Editing a nanobody against a YjbQ family protein

An arginine stood out from a helix of the target, a YjbQ family protein, with an aspartate about one turn away and a nonpolar patch stretching from that helix to the neighboring strands. This was the site addressed by a 114-residue nanobody. All structures here were computed, and every effect on binding is an estimate drawn from them that no experiment has tested.

Target sequence: METTAPEQHRDLTDAVRDVVRRSGLASGLCHVMVLHSTAAVVVNETDDPNIGTDISVALDRAIPDRDGWLHDRIDDNASAHIKAALLGPSELVPVRDGELVLGTWQRIILMEFDGPRKRKVHVQLLPS

Starting nanobody: QVQLQESGGGLVQAGGSLRLSCAASGSTIGNRDMGWYRQAPGKQREFVAISVLGIEYAAGSVKGRFTISRDNAKNTVYLQMNSLEPEDTAVYYCNVLIGSGEYWGQGTQVTVSA

Co-folded model of the target and the binder:
């Protein structure tokens, strides 16, 4: 998938549901991982898109760009690496009765910190 | 109105490779849910692979051997089929989900000889 802004959030939930449903997995685990060190995957809310924005703003305040980071001497994106490491690259979501087990407001969200970029998301299904 | 056309099928010996193409016309497929299915003689159609929103997944029976990919510039999705076995012999179909609509191609025959 392609992100369109330097920082952005994208709801992956319906795409992951399609994978689970087409796979025929009735029970098990669904692992969702972004294959990049400057993006993250979280489970949080998207009904209010301001939540994703607030997460990015809070992380920007805590981890400013170009704040003496050593990696900025090489790629000028150290803050993106740090944000991604704090949130993590993946989530593990249960599958029951062929459906993702998520609370009413829980969504699987890609967080972009170093865009715009093409981002690969890997889904692994583990039967139980 | 989207139309799908599969191509790239044919006769191949066991252990060989083929790449199937599914070209879409009439609408841009983008990151939409695109799937590959197959139907062997006397069997029900079964799921092979899906590509949606940059996520790619292949069914367990073909995992590690088949890879789905897409080229949005050509409005085309591919199925790379490696290490083919006689049990992979089937008509292969692609489909796309657009809104509430589900659109299918006519299929392409793959025959794997022992």
């Amino acid at each position: 998938m392609e992100t369109t802004a330097p920082e952005q959030h994208r709801d992956l939930t319906d795409a992951v549901r399609d994978v689970v449903r087409r796979s025929g997995l009735a029970s098990g685990l669904c692992h969702v991982m972004v294959l990049h060190s400057t993006a993250a995957v979280v489970v949080n809310e998207t009904d209010d898109p301001n939540i994703g924005t607030d997460i990015s703003v809070a992380l920007d305040r805590a981890i400013p760009d170009r704040d003496g980071w050593l990696h900025d001497r090489i790629d000028d994106n150290a803050s993106a690496h740090i944000k991604a490491a704090l949130l993590g690259p993946s989530e593990l979501v249960p599958v029951r009765d062929g459906e993702l087990v998520l609370g009413t407001w829980q969504r699987i969200i890609l967080m972009e910190f170093d865009g715009p970029r093409k981002r690969k998301v890997h889904v692994q299904l583990l039967p139980s | 109105q989207v139309q799908l056309q599969e191509s790239g099928g044919g006769l191949v010996q066991a252990g060989g490779s083929l790449r199937l193409s599914c070209a879409a016309s009439g609408s841009t497929i983008g990151n939409r849910d695109m799937g590959w299915y197959r139907q062997a003689p006397g069997k029900q159609r079964e799921f092979v692979a899906i590509s949606v929103l940059g996520i790619e997944y292949a069914a367990g029976s073909v995992k590690g051997r088949f890879t789905i990919s897409r080229d949005n510039a050509k409005n085309t999705v591919y199925l790379q089929m490696n290490s083919l076995e006689p049990e992979d012999t089937a008509v292969y179909y692609c489909n796309v989900l657009i809104g509430s609509g589900e659109y299918w191609g006519q299929g392409t025959q793959v025959t794997v000889s022992a």

Residues are numbered sequentially along each chain, without an antibody numbering scheme. In the starting model, the binder's D33, Y37, F47 and N95 surrounded the arginine, target R22, while CDR2 covered the nonpolar patch. Each round edited the template, meaning the best design so far, and was judged against it.

Round 1. The edits I50->E in CDR2 and L97->W in CDR3 were predicted to be very harmful. Binder I50 had rested against target D18, V19 and R22, while L97 only grazed R22. The variant could not be placed with confidence, so its contacts were unknown. Glutamate may have put unwelcome charge beside D18 and V19, though the tryptophan's bulk could also have mattered. The template stayed.

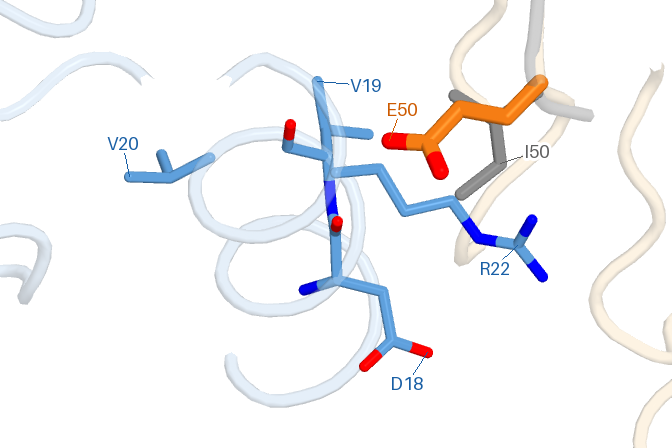
I50->E laid onto the earlier pose near target D18, V19, V20 and R22, with the old side chain gray, the new one orange and target residues blue. These views use one predicted model apiece and draw its polar contacts as dashes; a bond that most other predictions lack is treated as absent in the text.

Round 2. Together, D33->S in CDR1 and G54->M in CDR2 were predicted to strengthen binding greatly. Binder D33 had formed a salt bridge with target R22, but sat close to the like charge of D18. Serine removed that clash of charges and hydrogen-bonded to both. Where glycine had hardly reached the target, M54 nestled among M1, L12, L110, R119 and V121, and its backbone hydrogen-bonded to that of V121. Binder N31 also gained contact with target M1 and L97 with R22, while Y37 lost its packing against R22. Relieved repulsion and added burial were both plausible causes, and the pair entered the template.

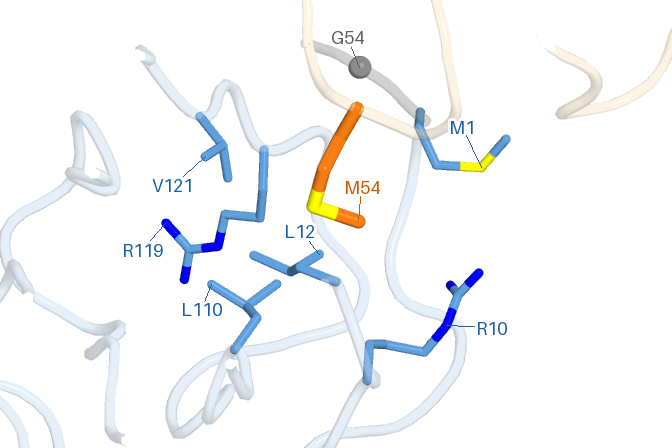
G54->M among target M1, R10, L12, L110, R119 and V121.

Round 3. G35->L in CDR1 with L53->F in CDR2 was strongly disfavored by the calculation. Binder L35 pressed against target R22, which glycine had only skimmed. F53 kept leucine's contact with target L12 but exchanged A15 for M1 and R10. Meanwhile, binder S33 lost its hydrogen bond to R22, F47 its contact with S23, and V19 was no longer covered by binder I50. The added bulk seemed to disturb the fit along the helix, and neither edit was kept.

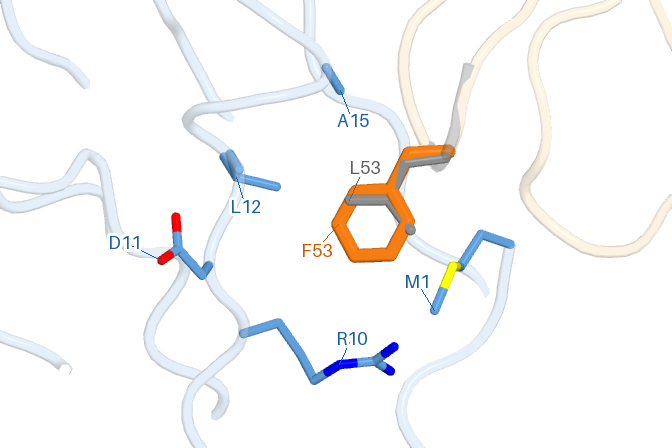
L53->F beside target M1, R10, D11, L12 and A15.

Round 4. The CDR2 edits V52->K and L53->W were predicted to destabilize the complex severely. Both original residues had leaned on target A15, with L53 also reaching L12. No reliable binding mode emerged for the variant. A long, charged lysine and a broad tryptophan may have been hard to accommodate against this nonpolar stretch of helix. The template was unchanged.

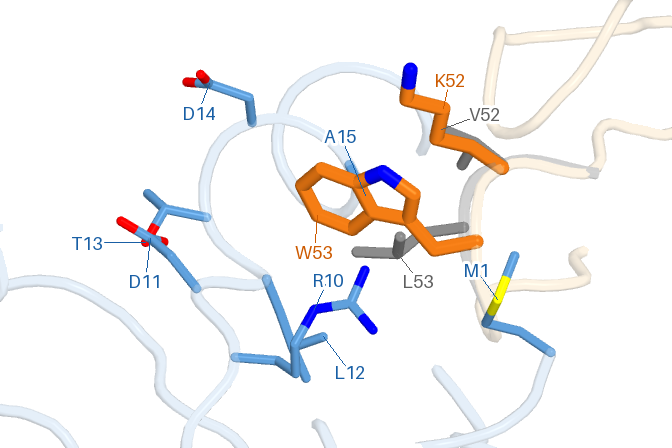
L53->W and V52->K laid onto the earlier pose near target M1, R10, D11, L12, T13, D14 and A15.

Round 5. For S33->I with M54->I, the calculation predicted much weaker binding. The variant's position on the target was uncertain, but isoleucine could not supply the side-chain hydrogen bonds that S33 had offered target D18 and R22. Being shorter and branched, it might also have failed to follow methionine in among target L12, L110 and V121. Both edits were dropped.

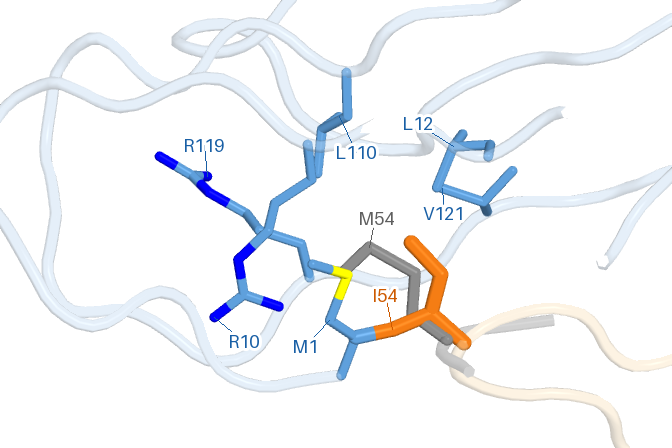
M54->I with target M1, R10, L12, L110, R119 and V121.

Round 6. On its own, S33->Y was predicted to be very harmful. The model no longer settled on a dependable arrangement. Tyrosine retained a hydroxyl but carried it at the far end of a ring, probably too far out to reproduce serine's bonds with target D18 and R22. Serine stayed in the template.

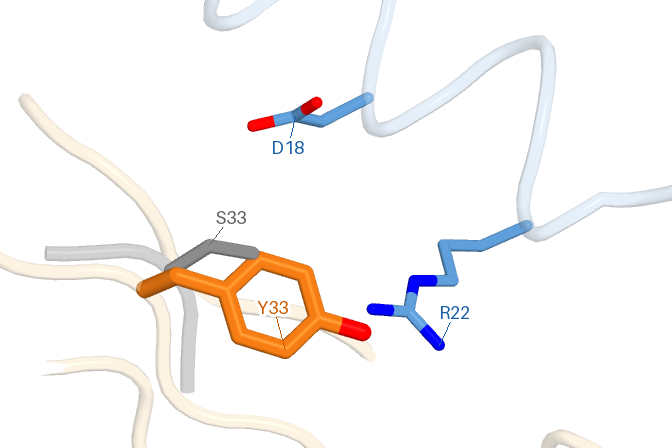
S33->Y near target D18 and R22.

Round 7. G30->A in CDR1 combined with L53->D was predicted to stabilize the complex. Binder position 30 made no lasting target contact before or after. At 53, leucine's contacts with target L12 and A15 gave way to a salt bridge with R10, and binder M54 now lay against R10 too. The charge pair was the more visible explanation, although alanine could have helped by stiffening its loop. Both edits were carried forward.

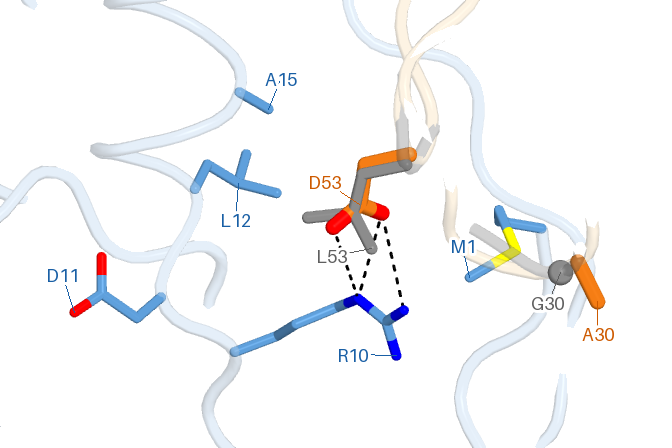
L53->D and G30->A, shown with target M1, R10, D11, L12 and A15.

Round 8. The edit L97->D was predicted to be harmless but brought no clear gain. Binder L97 had lain along target R22, whereas aspartate only brushed R21 and R22, forming no salt bridge. This position therefore seemed to contribute little, and the template kept leucine.

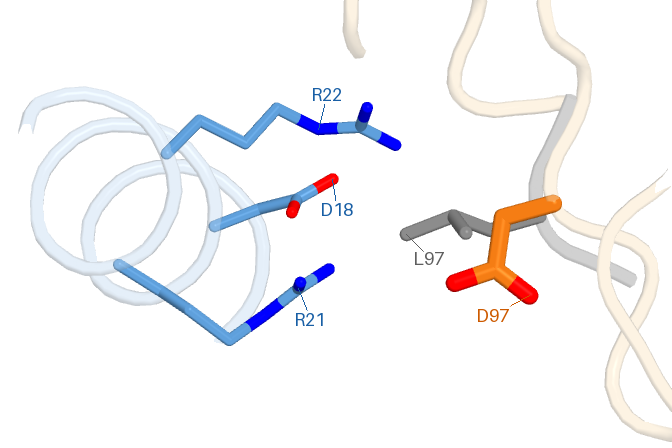
L97->D near target D18, R21 and R22.

Round 9. The calculation heavily disfavored I55->P in CDR2. Binder I55 had filled the space between target A15 and V16 on the helix and V121 and V123 on the strand. The proline variant yielded no trustworthy placement. Its ring probably lacked isoleucine's reach and may have distorted the backbone next to M54, so I55 remained.

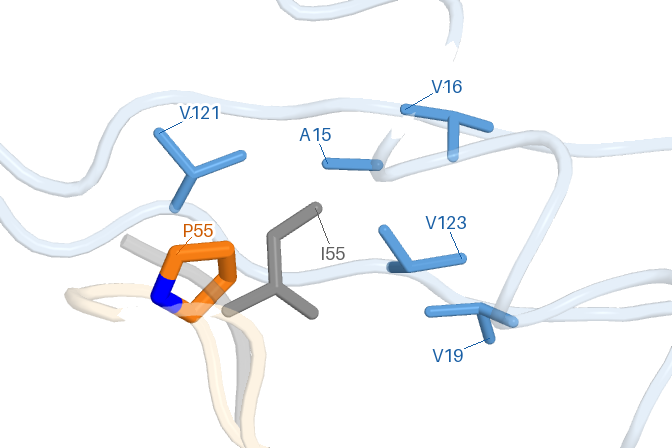
I55->P laid onto the earlier pose near target A15, V16, V19, V121 and V123.

Round 10. Pairing S33->P with I55->S was predicted to weaken binding sharply. Again the complex could not be modeled confidently. Binder S33 had engaged target D18 and R22, using its backbone as well for R22, and proline had neither a hydroxyl nor a backbone NH. Serine at 55 was small and polar for a hollow lined by target alanine and valines. Either change could have been responsible, and neither was retained.

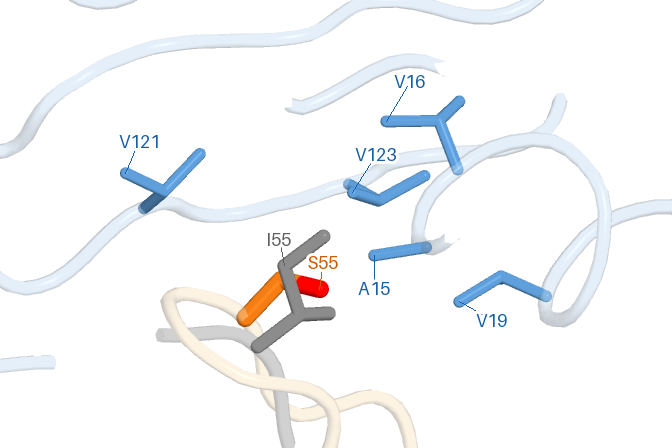
I55->S with target A15, V16, V19, V121 and V123.

Round 11. I50->Y together with D53->R was predicted to be highly destabilizing. With no convincing model of the complex, the causes could only be inferred. Arginine replaced the binder's acidic partner for target R10 with a like charge, and tyrosine may have crowded D18, V19 and R22, where I50 had sat. The template stood.

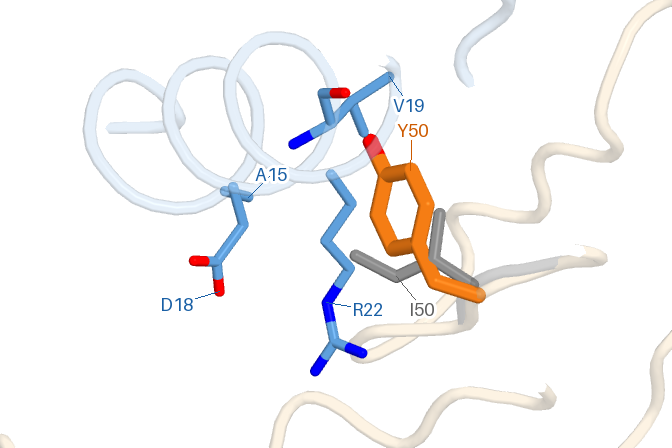
I50->Y laid onto the earlier pose near target A15, D18, V19 and R22.

Round 12. The combination of I50->V and I55->Y was strongly disfavored by the calculation. The variant's contacts could not be established. Valine trimmed the side chain facing target D18, V19 and R22, while tyrosine brought a large ring to the hollow between A15 and V123. Crowding by the ring was plausible, but this round could not separate the edits. The pair was discarded.

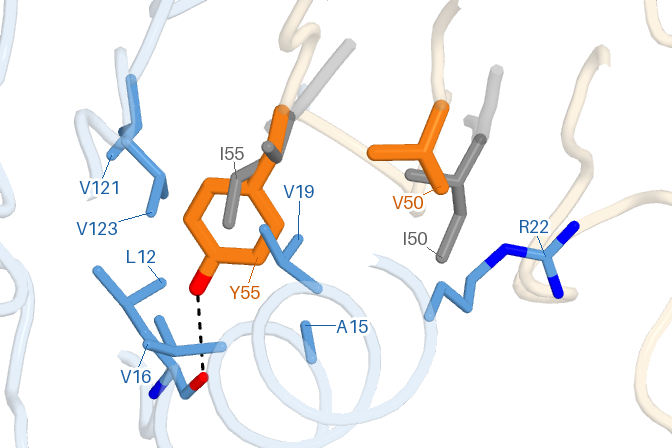
I55->Y and I50->V with target L12, A15, V16, V19, R22, V121 and V123.

Round 13. The single edit I55->V was predicted to weaken binding substantially. Binder V55 still met target A15, V121 and V123 but no longer reached V16, and a new backbone hydrogen bond from binder E56 to target V121 did not compensate. The hollow apparently needed isoleucine's full length, which the template retained.

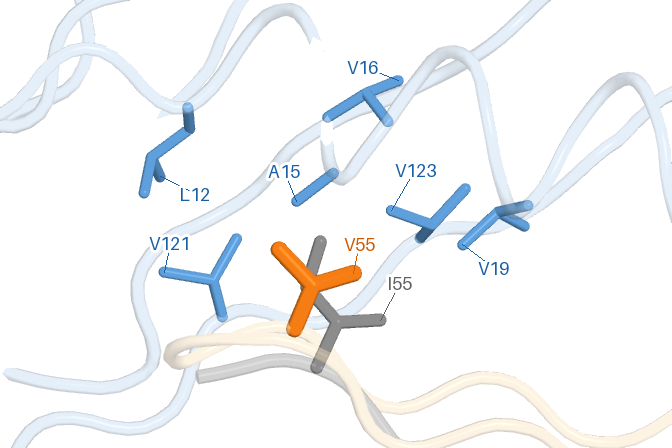
I55->V among target L12, A15, V16, V19, V121 and V123.

Round 14. Made alone, I50->V was predicted to be helpful. Binder V50 kept contact with target V19 and R22 but withdrew from D18. Removing a nonpolar group from beside that carboxylate may have eased the fit, though the contacts did not prove it. The result also pointed to I55->Y as the liability in round 12. V50 joined the template.

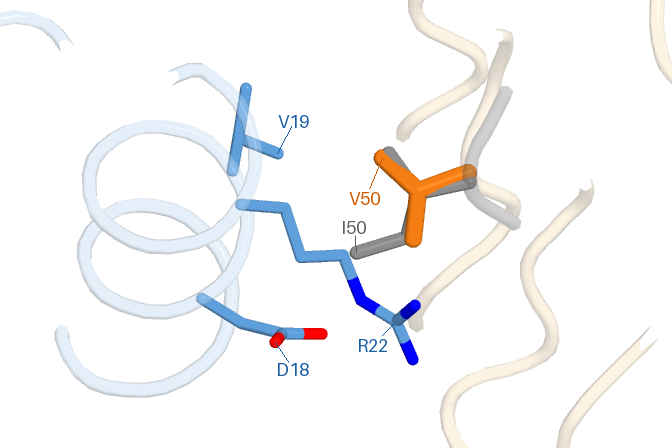
I50->V beside target D18, V19 and R22.

Round 15. S33->T with D53->N was predicted to do considerable harm. Binder T33 made only glancing contact with target D18 and R22, and neutral N53 lost the R10 salt bridge, lying against M1 and A15 instead. Binder N31 gained contact with M1 and Y57 with S23, but F47 left S23, V50 left V19, and N95 lost its hydrogen bond to R22. These conservative edits seemed to shift the wider interface, and both were dropped.

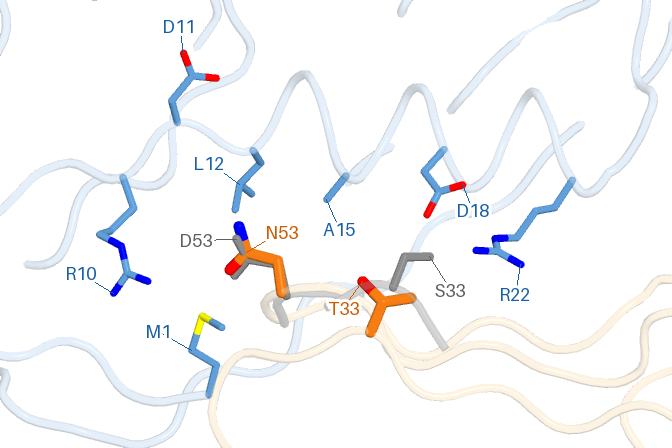
D53->N and S33->T with target M1, R10, D11, L12, A15, D18 and R22.

The best design was the template from round 14, carrying G30->A, D33->S, I50->V, L53->D and G54->M. Its interface was modeled confidently, and it was predicted to bind far more strongly than the starting nanobody.

Final nanobody: QVQLQESGGGLVQAGGSLRLSCAASGSTIANRSMGWYRQAPGKQREFVAVSVDMIEYAAGSVKGRFTISRDNAKNTVYLQMNSLEPEDTAVYYCNVLIGSGEYWGQGTQVTVSA

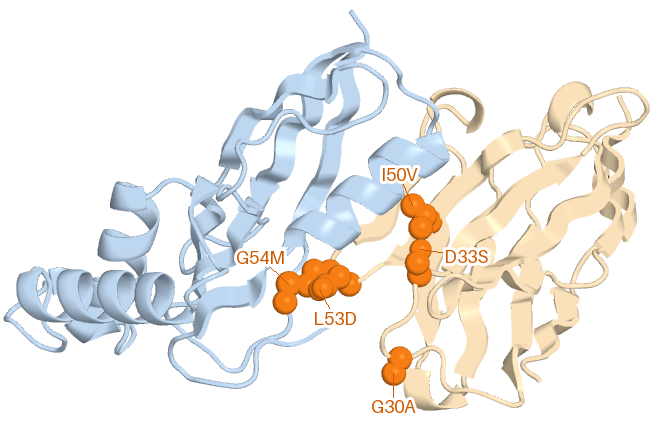
The whole final complex, with the target pale blue, the binder pale orange and side chains that differ from the start as orange spheres.

Around target R22, the predictions favored neutral hydrogen-bonding partners, especially a small serine at binder position 33 that also engaged D18. Binder Y37 and N95, never varied, added hydrogen bonds to R22, while F47, V52 and Y57, with valine preferred at 50, covered the helix. On the nonpolar patch, the clearest preference was for isoleucine at 55, reaching target V16. The favored designs also had a long, flexible methionine at 54 and an aspartate at 53 facing target R10, although neither was tested alone. The predictions argued against shortening I55, enlarging S33, removing the negative charge at 53, or adding bulky rings to CDR2 at 50, 53 or 55.